Designing a minibinder for a RovC-like DNA binding domain

The target is the T6SS transcription factor RovC-like DNA binding domain-containing protein from Alphaproteobacteria.

Target sequence: MGQKTRRRRRMAPALDPKIADAAPWSEGLTDYDLDHLIVYLRLLDARHDNADWREVALVVLRRDAAQDEDLARACWETHLKRAEWMTRKGYKALLAAKIDRTV

Starting binder sequence: MSAKEMKEERQDEFEAYLKENPNFELDEEEQPIFEEMMRRLERLEEKAEGEDMTEEELIRMIEIYFFIEAIILYILAQKQQ

Co-folded model of the target and the binder:
Amino acid sequence: MGQKTRRRRRMAPALDPKIADAAPWSEGLTDYDLDHLIVYLRLLDARHDNADWREVALVVLRRDAAQDEDLARACWETHLKRAEWMTRKGYKALLAAKIDRTV
Amino acid sequence: MSAKEMKEERQDEFEAYLKENPNFELDEEEQPIFEEMMRRLERLEEKAEGEDMTEEELIRMIEIYFFIEAIILYILAQKQQ
């Protein structure tokens, strides 16, 4: 199952991916986005539940506001903004990626 | 455009894909993700029926619904390679 098979796509979402200090921003879908789809959903769920952003940053993003409030807040804000972009525009790019099988 | 109209316009693509691809194999990491995504879809439908929501709130929830569907389709498409 390792690397002896054909090149495995790394686009499947991960359940517990590494979290950047700030979500990369691009006008199009990024590899970071493909690895963080589940993280984005967790952030959106927490927002709909009116969860405290400090708790969300700690639990979902592994950033502790008690240790560094500015870093934790920026991490949460940038990932949430990216998640919102995914619901409005990014999902269309995601669908195109599933159809566009670059050779 | 109403939230219902948005949902109806976009849902046909999702259902068509599932009908064309009824047999897919998920590995041990993918199976719980798909089950969670399907459960999230059901929860969103229940919220839409059981709560007083503004049109803006419904639109936001429908957009999340479509994002979940897009994630499911993306993962399934990778299995057909």

All structures and changes in binding described here are computer predictions, not laboratory measurements.

What happens when the starting binder takes the mutations Ile33 to Leu, Arg40 to Tyr, Glu63 to Gln and Tyr74 to Val? On the target, Ile33 touches Leu15 and Ile38, Arg40 forms a salt bridge with Asp45, and Glu63 rests on Thr87. Tyr74 lies against the target's Met11, Leu34 and Leu94 and hydrogen bonds to the Met11 backbone. The combination is predicted to diminish binding, and the binder cannot be placed reliably. Losing the salt bridge or the large ring could matter, but neither is tested alone here. The starting binder remains the parent sequence, the best so far, on which each new design is built.

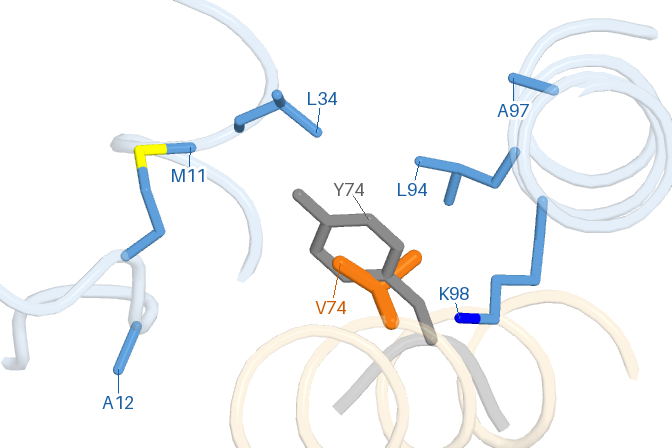
Tyr74 to Val near the target's Met11, Leu34 and Leu94, with the old side chain in gray, the new one in orange and target residues in blue. Dashes in these pictures mark polar contacts in a single prediction; some don't hold up in repeat predictions, and the text doesn't count them.

How does the design respond to Phe67 to Leu? This ring, on the binder's third helix, reaches the target's Leu37, Tyr40, Leu41, Leu44, Met86 and Thr87. Predicted binding is essentially unchanged, so the parent sequence stays. Leucine keeps only Leu41, Met86 and Thr87, which suggests that this largely nonpolar patch does not require an aromatic ring.

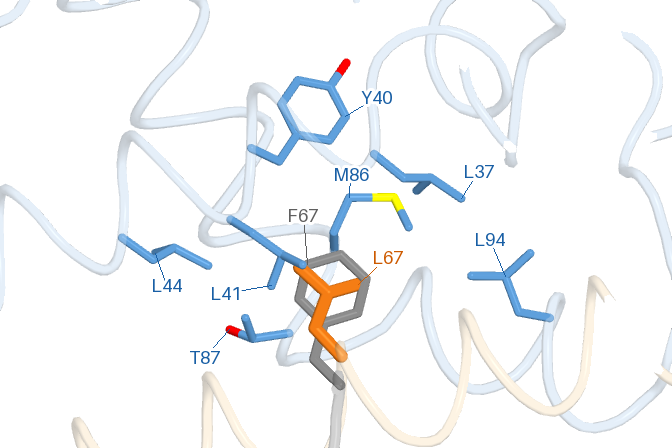
Phe67 to Leu among the target's Leu37, Tyr40, Leu41, Leu44, Met86 and Thr87.

What about Gln78 to Ile, near the end of the same helix? The glutamine touches Met11 in a target loop. The mutation is predicted to leave binding about where it was and is not kept. Isoleucine meets the neighboring Ala12 instead, apparently trading one modest contact for another.

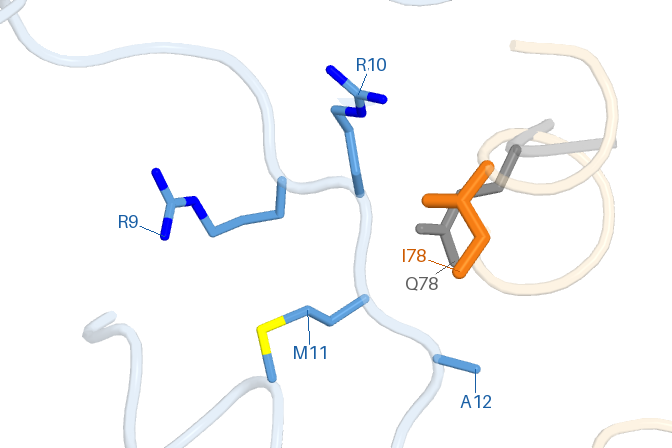
Gln78 to Ile beside the target's Arg10, Met11 and Ala12.

What follows from combining Phe67 to Val, Ile71 to Phe, Tyr74 to Leu and Ile75 to Tyr? Phe67 and Ile71 share the target's Leu37 and Leu41, Tyr74 covers its Met11, Leu34 and Leu94, and Ile75 touches its Pro13. This design is predicted to diminish binding sharply and is dropped. No dependable binding arrangement emerges. Moving the bulk around on the third helix may spoil its fit even though the surface stays hydrophobic, but no single mutation can be blamed.

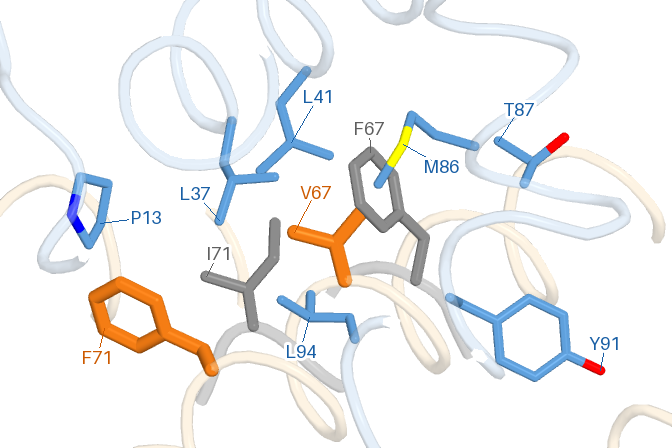
Phe67 to Val and Ile71 to Phe, overlaid on the parent's pose, near the target's Leu37, Leu41, Met86 and Thr87.

Does Ile68 to Val make a difference? The isoleucine sits against the target's Leu41. Little change in binding is predicted, and the parent sequence is retained. Valine still reaches Leu41, so the extra carbon of isoleucine seems dispensable.

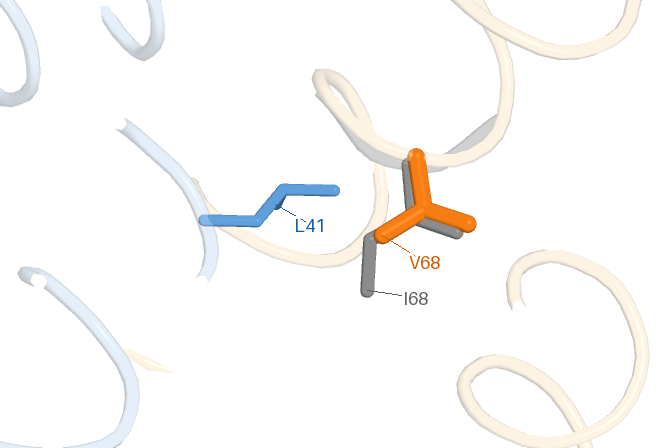
Ile68 to Val next to the target's Leu41.

What is the effect of Tyr74 to Trp? The tyrosine combines nonpolar contacts with its hydrogen bond to the target's Met11 backbone. Binding is predicted to hold steady, and tyrosine stays. Tryptophan loses the hydrogen bond but keeps the target's Met11, Leu34 and Leu94 and adds Lys98. The broader ring may make up for the bond, or the bond may contribute little.

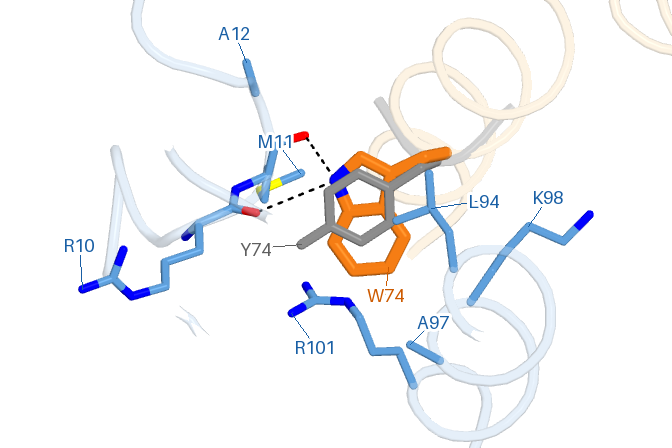
Tyr74 to Trp near the target's Met11, Leu94 and Lys98.

How does Glu63 to Asp fare? The glutamate, early in the third helix, leans on the target's Thr87. The predicted effect on binding is negligible, so the mutation is set aside. Aspartate preserves both the negative charge and the Thr87 contact, and side chain length appears to matter little in this pose.

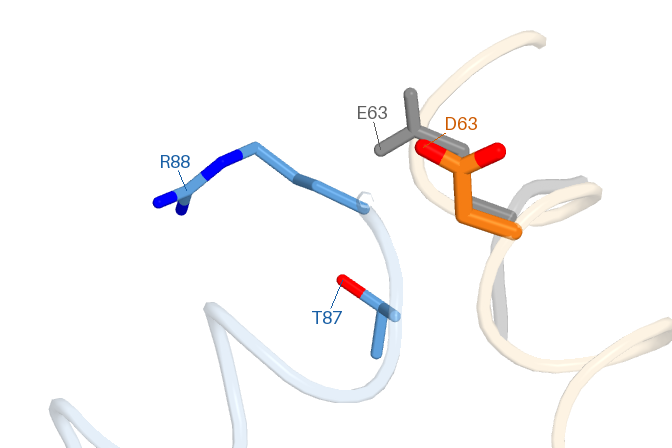
Glu63 to Asp beside the target's Thr87 and Arg88.

What do Ile33 to Leu, Phe67 to Leu, Ala70 to Met and Leu73 to Ile do together? Ile33 touches the target's Leu15 and Ile38, and Phe67 spans the patch around its Leu41. Ala70 faces the target's Tyr91 and Leu95, and Leu73 meets its Leu95 and Lys98. The set is predicted to boost binding greatly and becomes the parent sequence.

The binder shifts on the target. Met70 reaches the target's Met86, Thr87, Tyr91 and Leu94, Leu67 settles against Tyr40, Leu41 and Leu44, and Ile73 meets Leu94 and Leu95, while Leu33 makes only glancing contacts. The binder's Arg10 now hydrogen bonds to the backbone of the target's Thr87 and Arg88, and its Glu63 forms a salt bridge with Arg47. Contacts from the binder's Met37 to Ile38 and from its Ile75 to Pro13 fall away. A smaller residue at 67 beside a longer one at 70 may let the helix seat better. Still, Phe67 to Leu is neutral alone and the others are not isolated, so the credit belongs to the group.

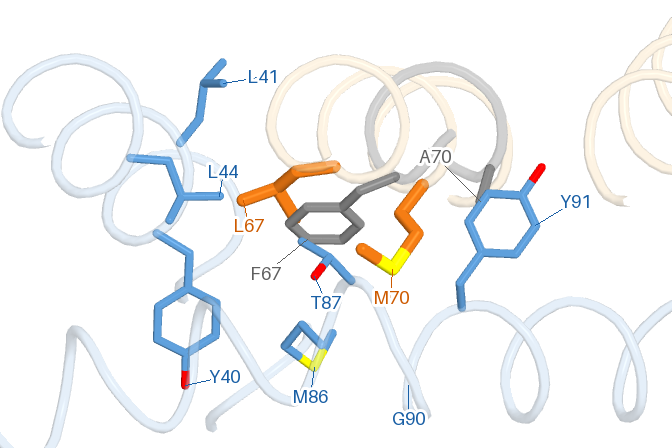
Phe67 to Leu and Ala70 to Met among the target's Tyr40, Leu41, Leu44, Met86, Thr87 and Tyr91.

How does this parent sequence respond to Tyr17 to Phe, Glu30 to Lys, Leu33 to Phe and Glu69 to Arg? Tyr17 touches the target's Lys98, Glu30 and Leu33 graze the loop around its Ala12, and Glu69 hydrogen bonds to its Tyr91. Together they are predicted to diminish binding severely, and none is kept. The binder's position becomes uncertain. Turning acids into bases may be unfavorable near a target surface rich in arginine and lysine, although the ring at 33 could also be responsible.

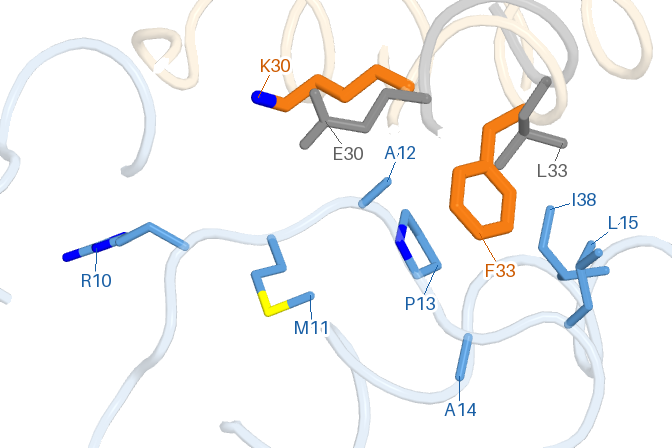
Leu33 to Phe and Glu30 to Lys near the target's Met11, Ala12, Pro13 and Ile38.

What happens with Glu63 to Lys? In the current pose, the glutamate touches the target's Thr87 and forms salt bridges with its Arg47 and Arg88. This one mutation is predicted to diminish binding drastically, so glutamate stays. No trustworthy complex is found. Lysine would put a positive charge between the arginines, probably replacing attraction with repulsion. That fits the earlier tolerance of aspartate, which keeps the negative charge.

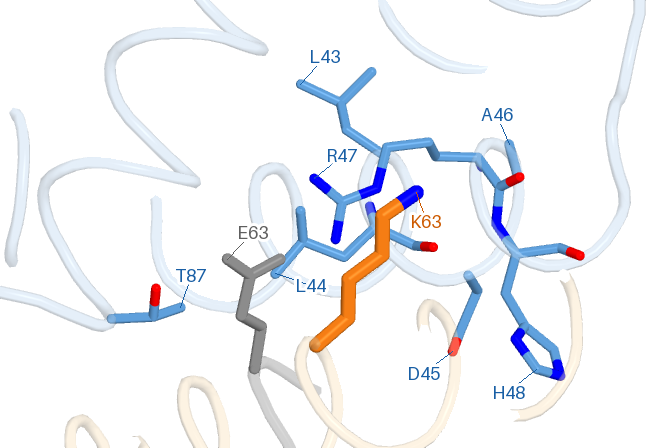
Glu63 to Lys, overlaid on the parent's pose, near the target's Arg47 and Thr87.

And what of Arg40 to Thr, on the binder's second helix? The arginine lies along the target's Leu41 and pairs with its Asp45. The change is predicted to diminish binding steeply and is discarded. Again the binder has no well-defined placement. Threonine is short and uncharged, so the lost salt bridge is a likely cause, perhaps along with threonine's weaker preference for helices.

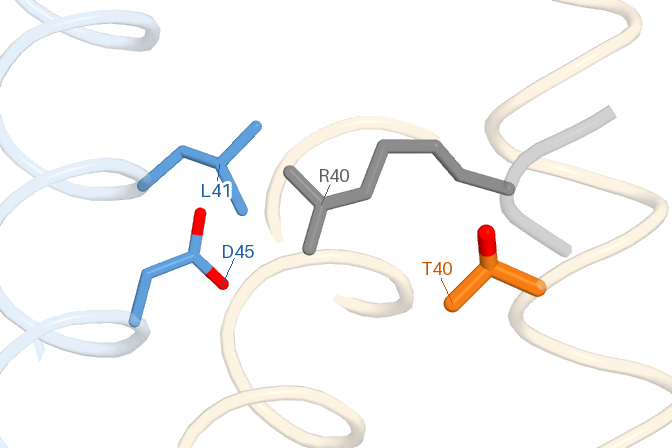
Arg40 to Thr, overlaid on the parent's pose, beside the target's Leu41 and Asp45.

What comes of Glu9 to Pro, Glu13 to Gln, Leu33 to Phe and Ile68 to Leu? On the first helix, Glu9 brushes the target's Lys92 and Glu13 rests on its Leu95. Leu33 skims the target's Ile38, and Ile68 touches its Leu41. The design is predicted to diminish binding heavily, and the parent sequence stands. There is no reliable structure to read contacts from. Proline could disrupt the first helix, and phenylalanine at 33 appears in another large loss, but neither is tested separately.

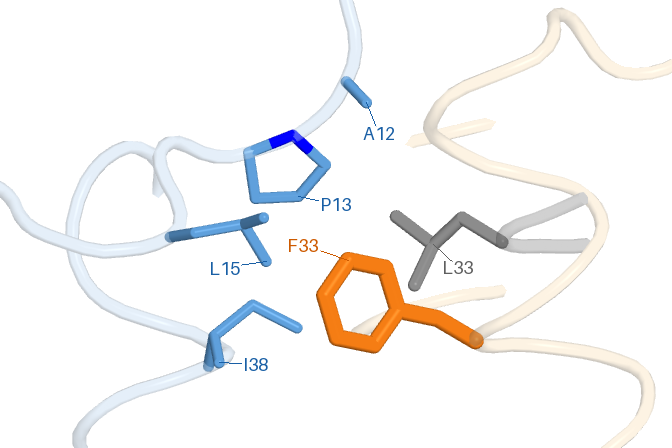
Leu33 to Phe, overlaid on the parent's pose, near the target's Pro13, Leu15 and Ile38.

Does Glu69 to Gln change anything? The glutamate lies against the target's Tyr91 and hydrogen bonds to it. The mutation is predicted to boost binding and joins the parent sequence. Glutamine keeps the hydrogen bond, while the binder's Met70 loses touch with the target's Thr87, so the contacts do not explain the gain. One possibility is that a neutral amide is easier than a charged carboxylate to shield partly from water.

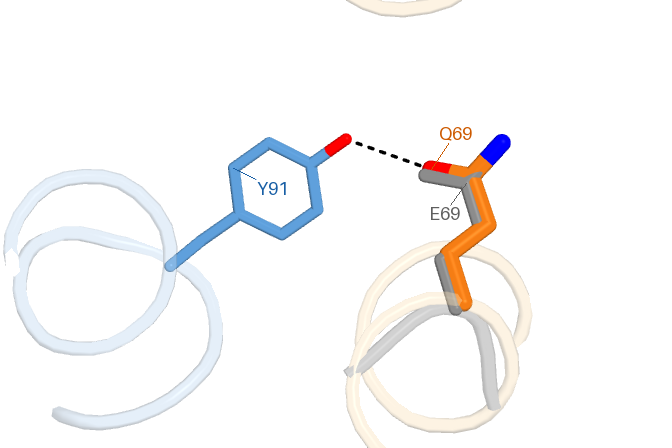
Glu69 to Gln beside the target's Tyr91.

What does Leu33 to Ala do? In this parent sequence, the leucine rests against the target's Ile38. The swap is predicted to diminish binding, so leucine is retained. Alanine makes no consistent contact with the target and is probably too short to reach Ile38. Even a modest hydrophobic contact seems to count here.

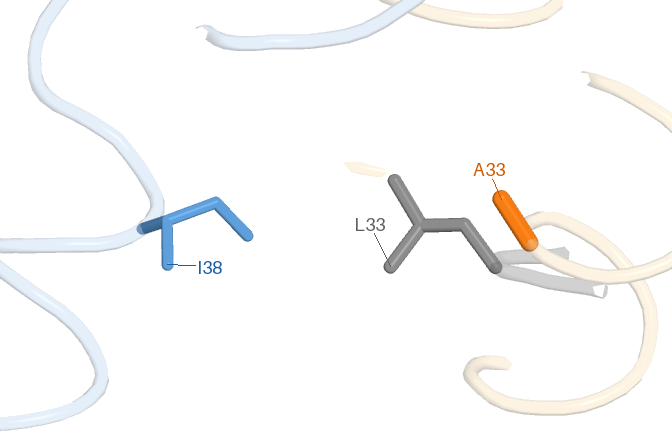
Leu33 to Ala facing the target's Ile38.

How about Glu13 to Asp? The glutamate's side chain lies against the target's Leu95. Predicted binding hardly moves, and the parent sequence is unchanged. The shorter aspartate only grazes Leu95, suggesting that this contact carries little weight.

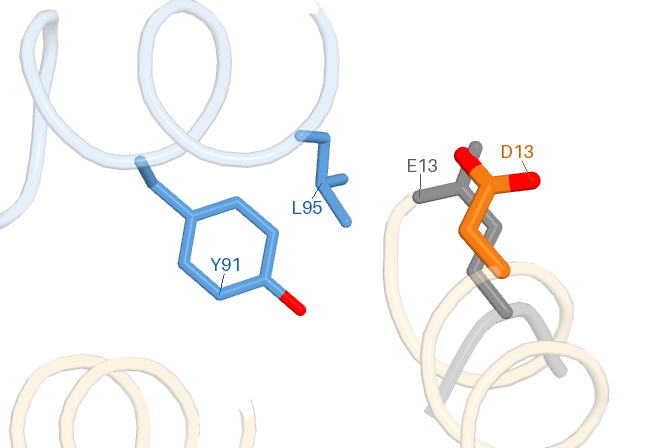
Glu13 to Asp near the target's Tyr91 and Leu95.

What results from Ala77 to Lys? The alanine, late in the third helix, is only just within reach of the target's Lys98. This design is predicted to boost binding and becomes the parent sequence. Lysine lies along the target's Leu95 and Ile99 and hydrogen bonds to the backbone of Leu95 and Ala97. The binder's Phe66 also gains the target's Tyr91, and its Tyr74 gains Ile99 and a hydrogen bond to Arg101. Backbone carbonyls are exposed where this target helix ends, and the lysine's positive tip probably caps them.

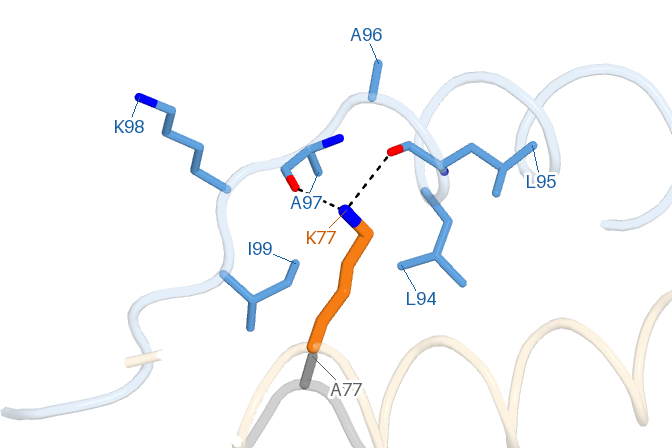
Ala77 to Lys beside the target's Leu95, Ala97 and Ile99.

What happens with Arg10 to Asn, Arg40 to Ile, Ile75 to Ser and Lys77 to Ile in the binder? Arg10 hydrogen bonds to the target backbone at Thr87 and Arg88, and Lys77 does so at Leu95 and Ala97. Arg40 pairs with the target's Asp45, and Ile75 brushes its Pro13. The combination is predicted to diminish binding greatly and is not carried forward.

Asn10 bonds to the target's Tyr91 instead, Ile40 touches Leu41 and Asp45 without a salt bridge, Ser75 has no lasting contact, and Ile77 meets only Lys98. The binder's Tyr74 also loses Ile99 and Arg101. New contacts from the second helix to the target's Leu15 and Arg42 evidently do not compensate. The lost polar anchors are a plausible cause, consistent with the single mutations at 40 and 77, though their shares cannot be separated.

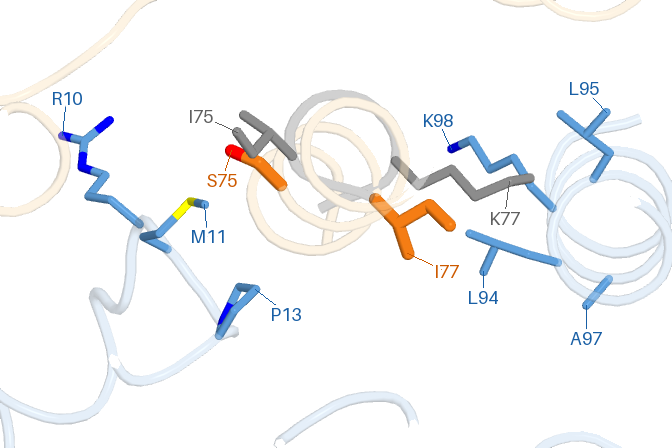
Lys77 to Ile and Ile75 to Ser near the target's Pro13, Leu95, Ala97 and Lys98.

Does Gln81 to Asn matter? This residue, at the binder's C-terminus, only skims the target's Ile99 and Asp100. Binding is predicted to stay much the same, and glutamine remains. Asparagine has no regular partner on the target, so this loose end probably contributes little.

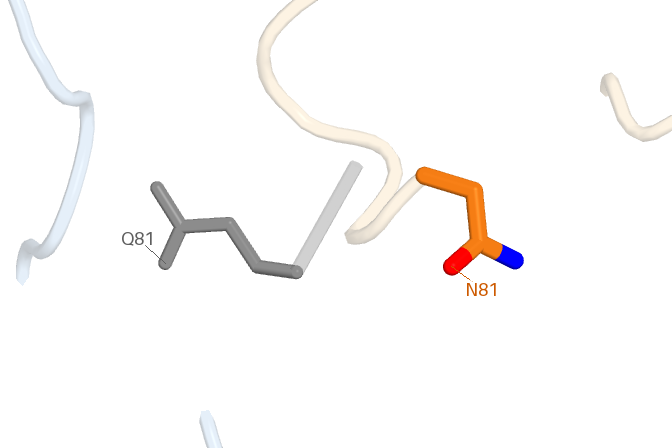
Gln81 to Asn, with the old binder overlaid on the new pose and no target residue close enough to be drawn.

The best design overall carries Ile33 to Leu, Phe67 to Leu, Glu69 to Gln, Ala70 to Met, Leu73 to Ile and Ala77 to Lys. Together these are predicted to boost binding far above that of the starting binder, and the interface is modelled with confidence.

Final binder sequence: MSAKEMKEERQDEFEAYLKENPNFELDEEEQPLFEEMMRRLERLEEKAEGEDMTEEELIRMIEIYFLIQMIIIYILKQKQQ

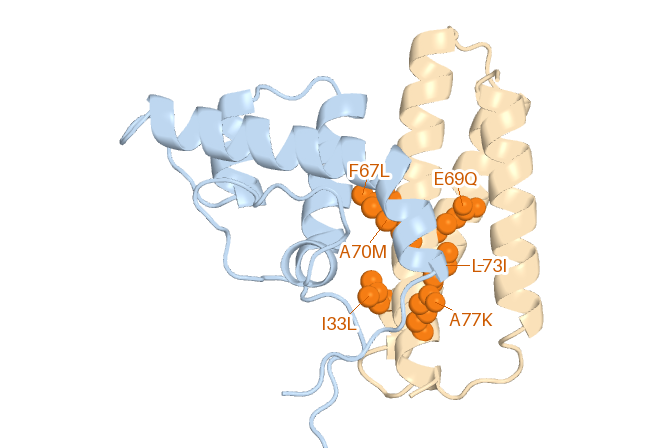
The whole final complex, with the target in pale blue, the binder in pale orange and the side chains that differ from the start as orange spheres.

The predictions favor a hydrophobic face on the binder's third helix. Leu67 and Ile71 cover the target's Leu41 and its neighbors, Met70 reaches Met86, Tyr91 and Leu94, and Ile73 meets Leu94 and Leu95. A large aromatic residue at 74 appears to suit the area around the target's Leu34 and Leu94, and position 33 does better with leucine than alanine opposite Ile38.

Around this core, the predictions favor matched polar partners: arginine at 40 for the target's Asp45, an acid at 63 for Arg47 and Arg88, neutral glutamine at 69 for Tyr91, and lysine at 77 for the backbone at Leu95 and Ala97. The binder's Arg10 adds backbone hydrogen bonds, though its value is not isolated. Positions 13, 68, 78 and 81 tolerate the single changes tried. The clearest things to avoid are a positive charge at 63, loss of the arginine at 40 and a very small side chain at 33. Proline in the first helix, phenylalanine at 33 and small branched residues at 74 also deserve caution, although they appear only alongside other mutations.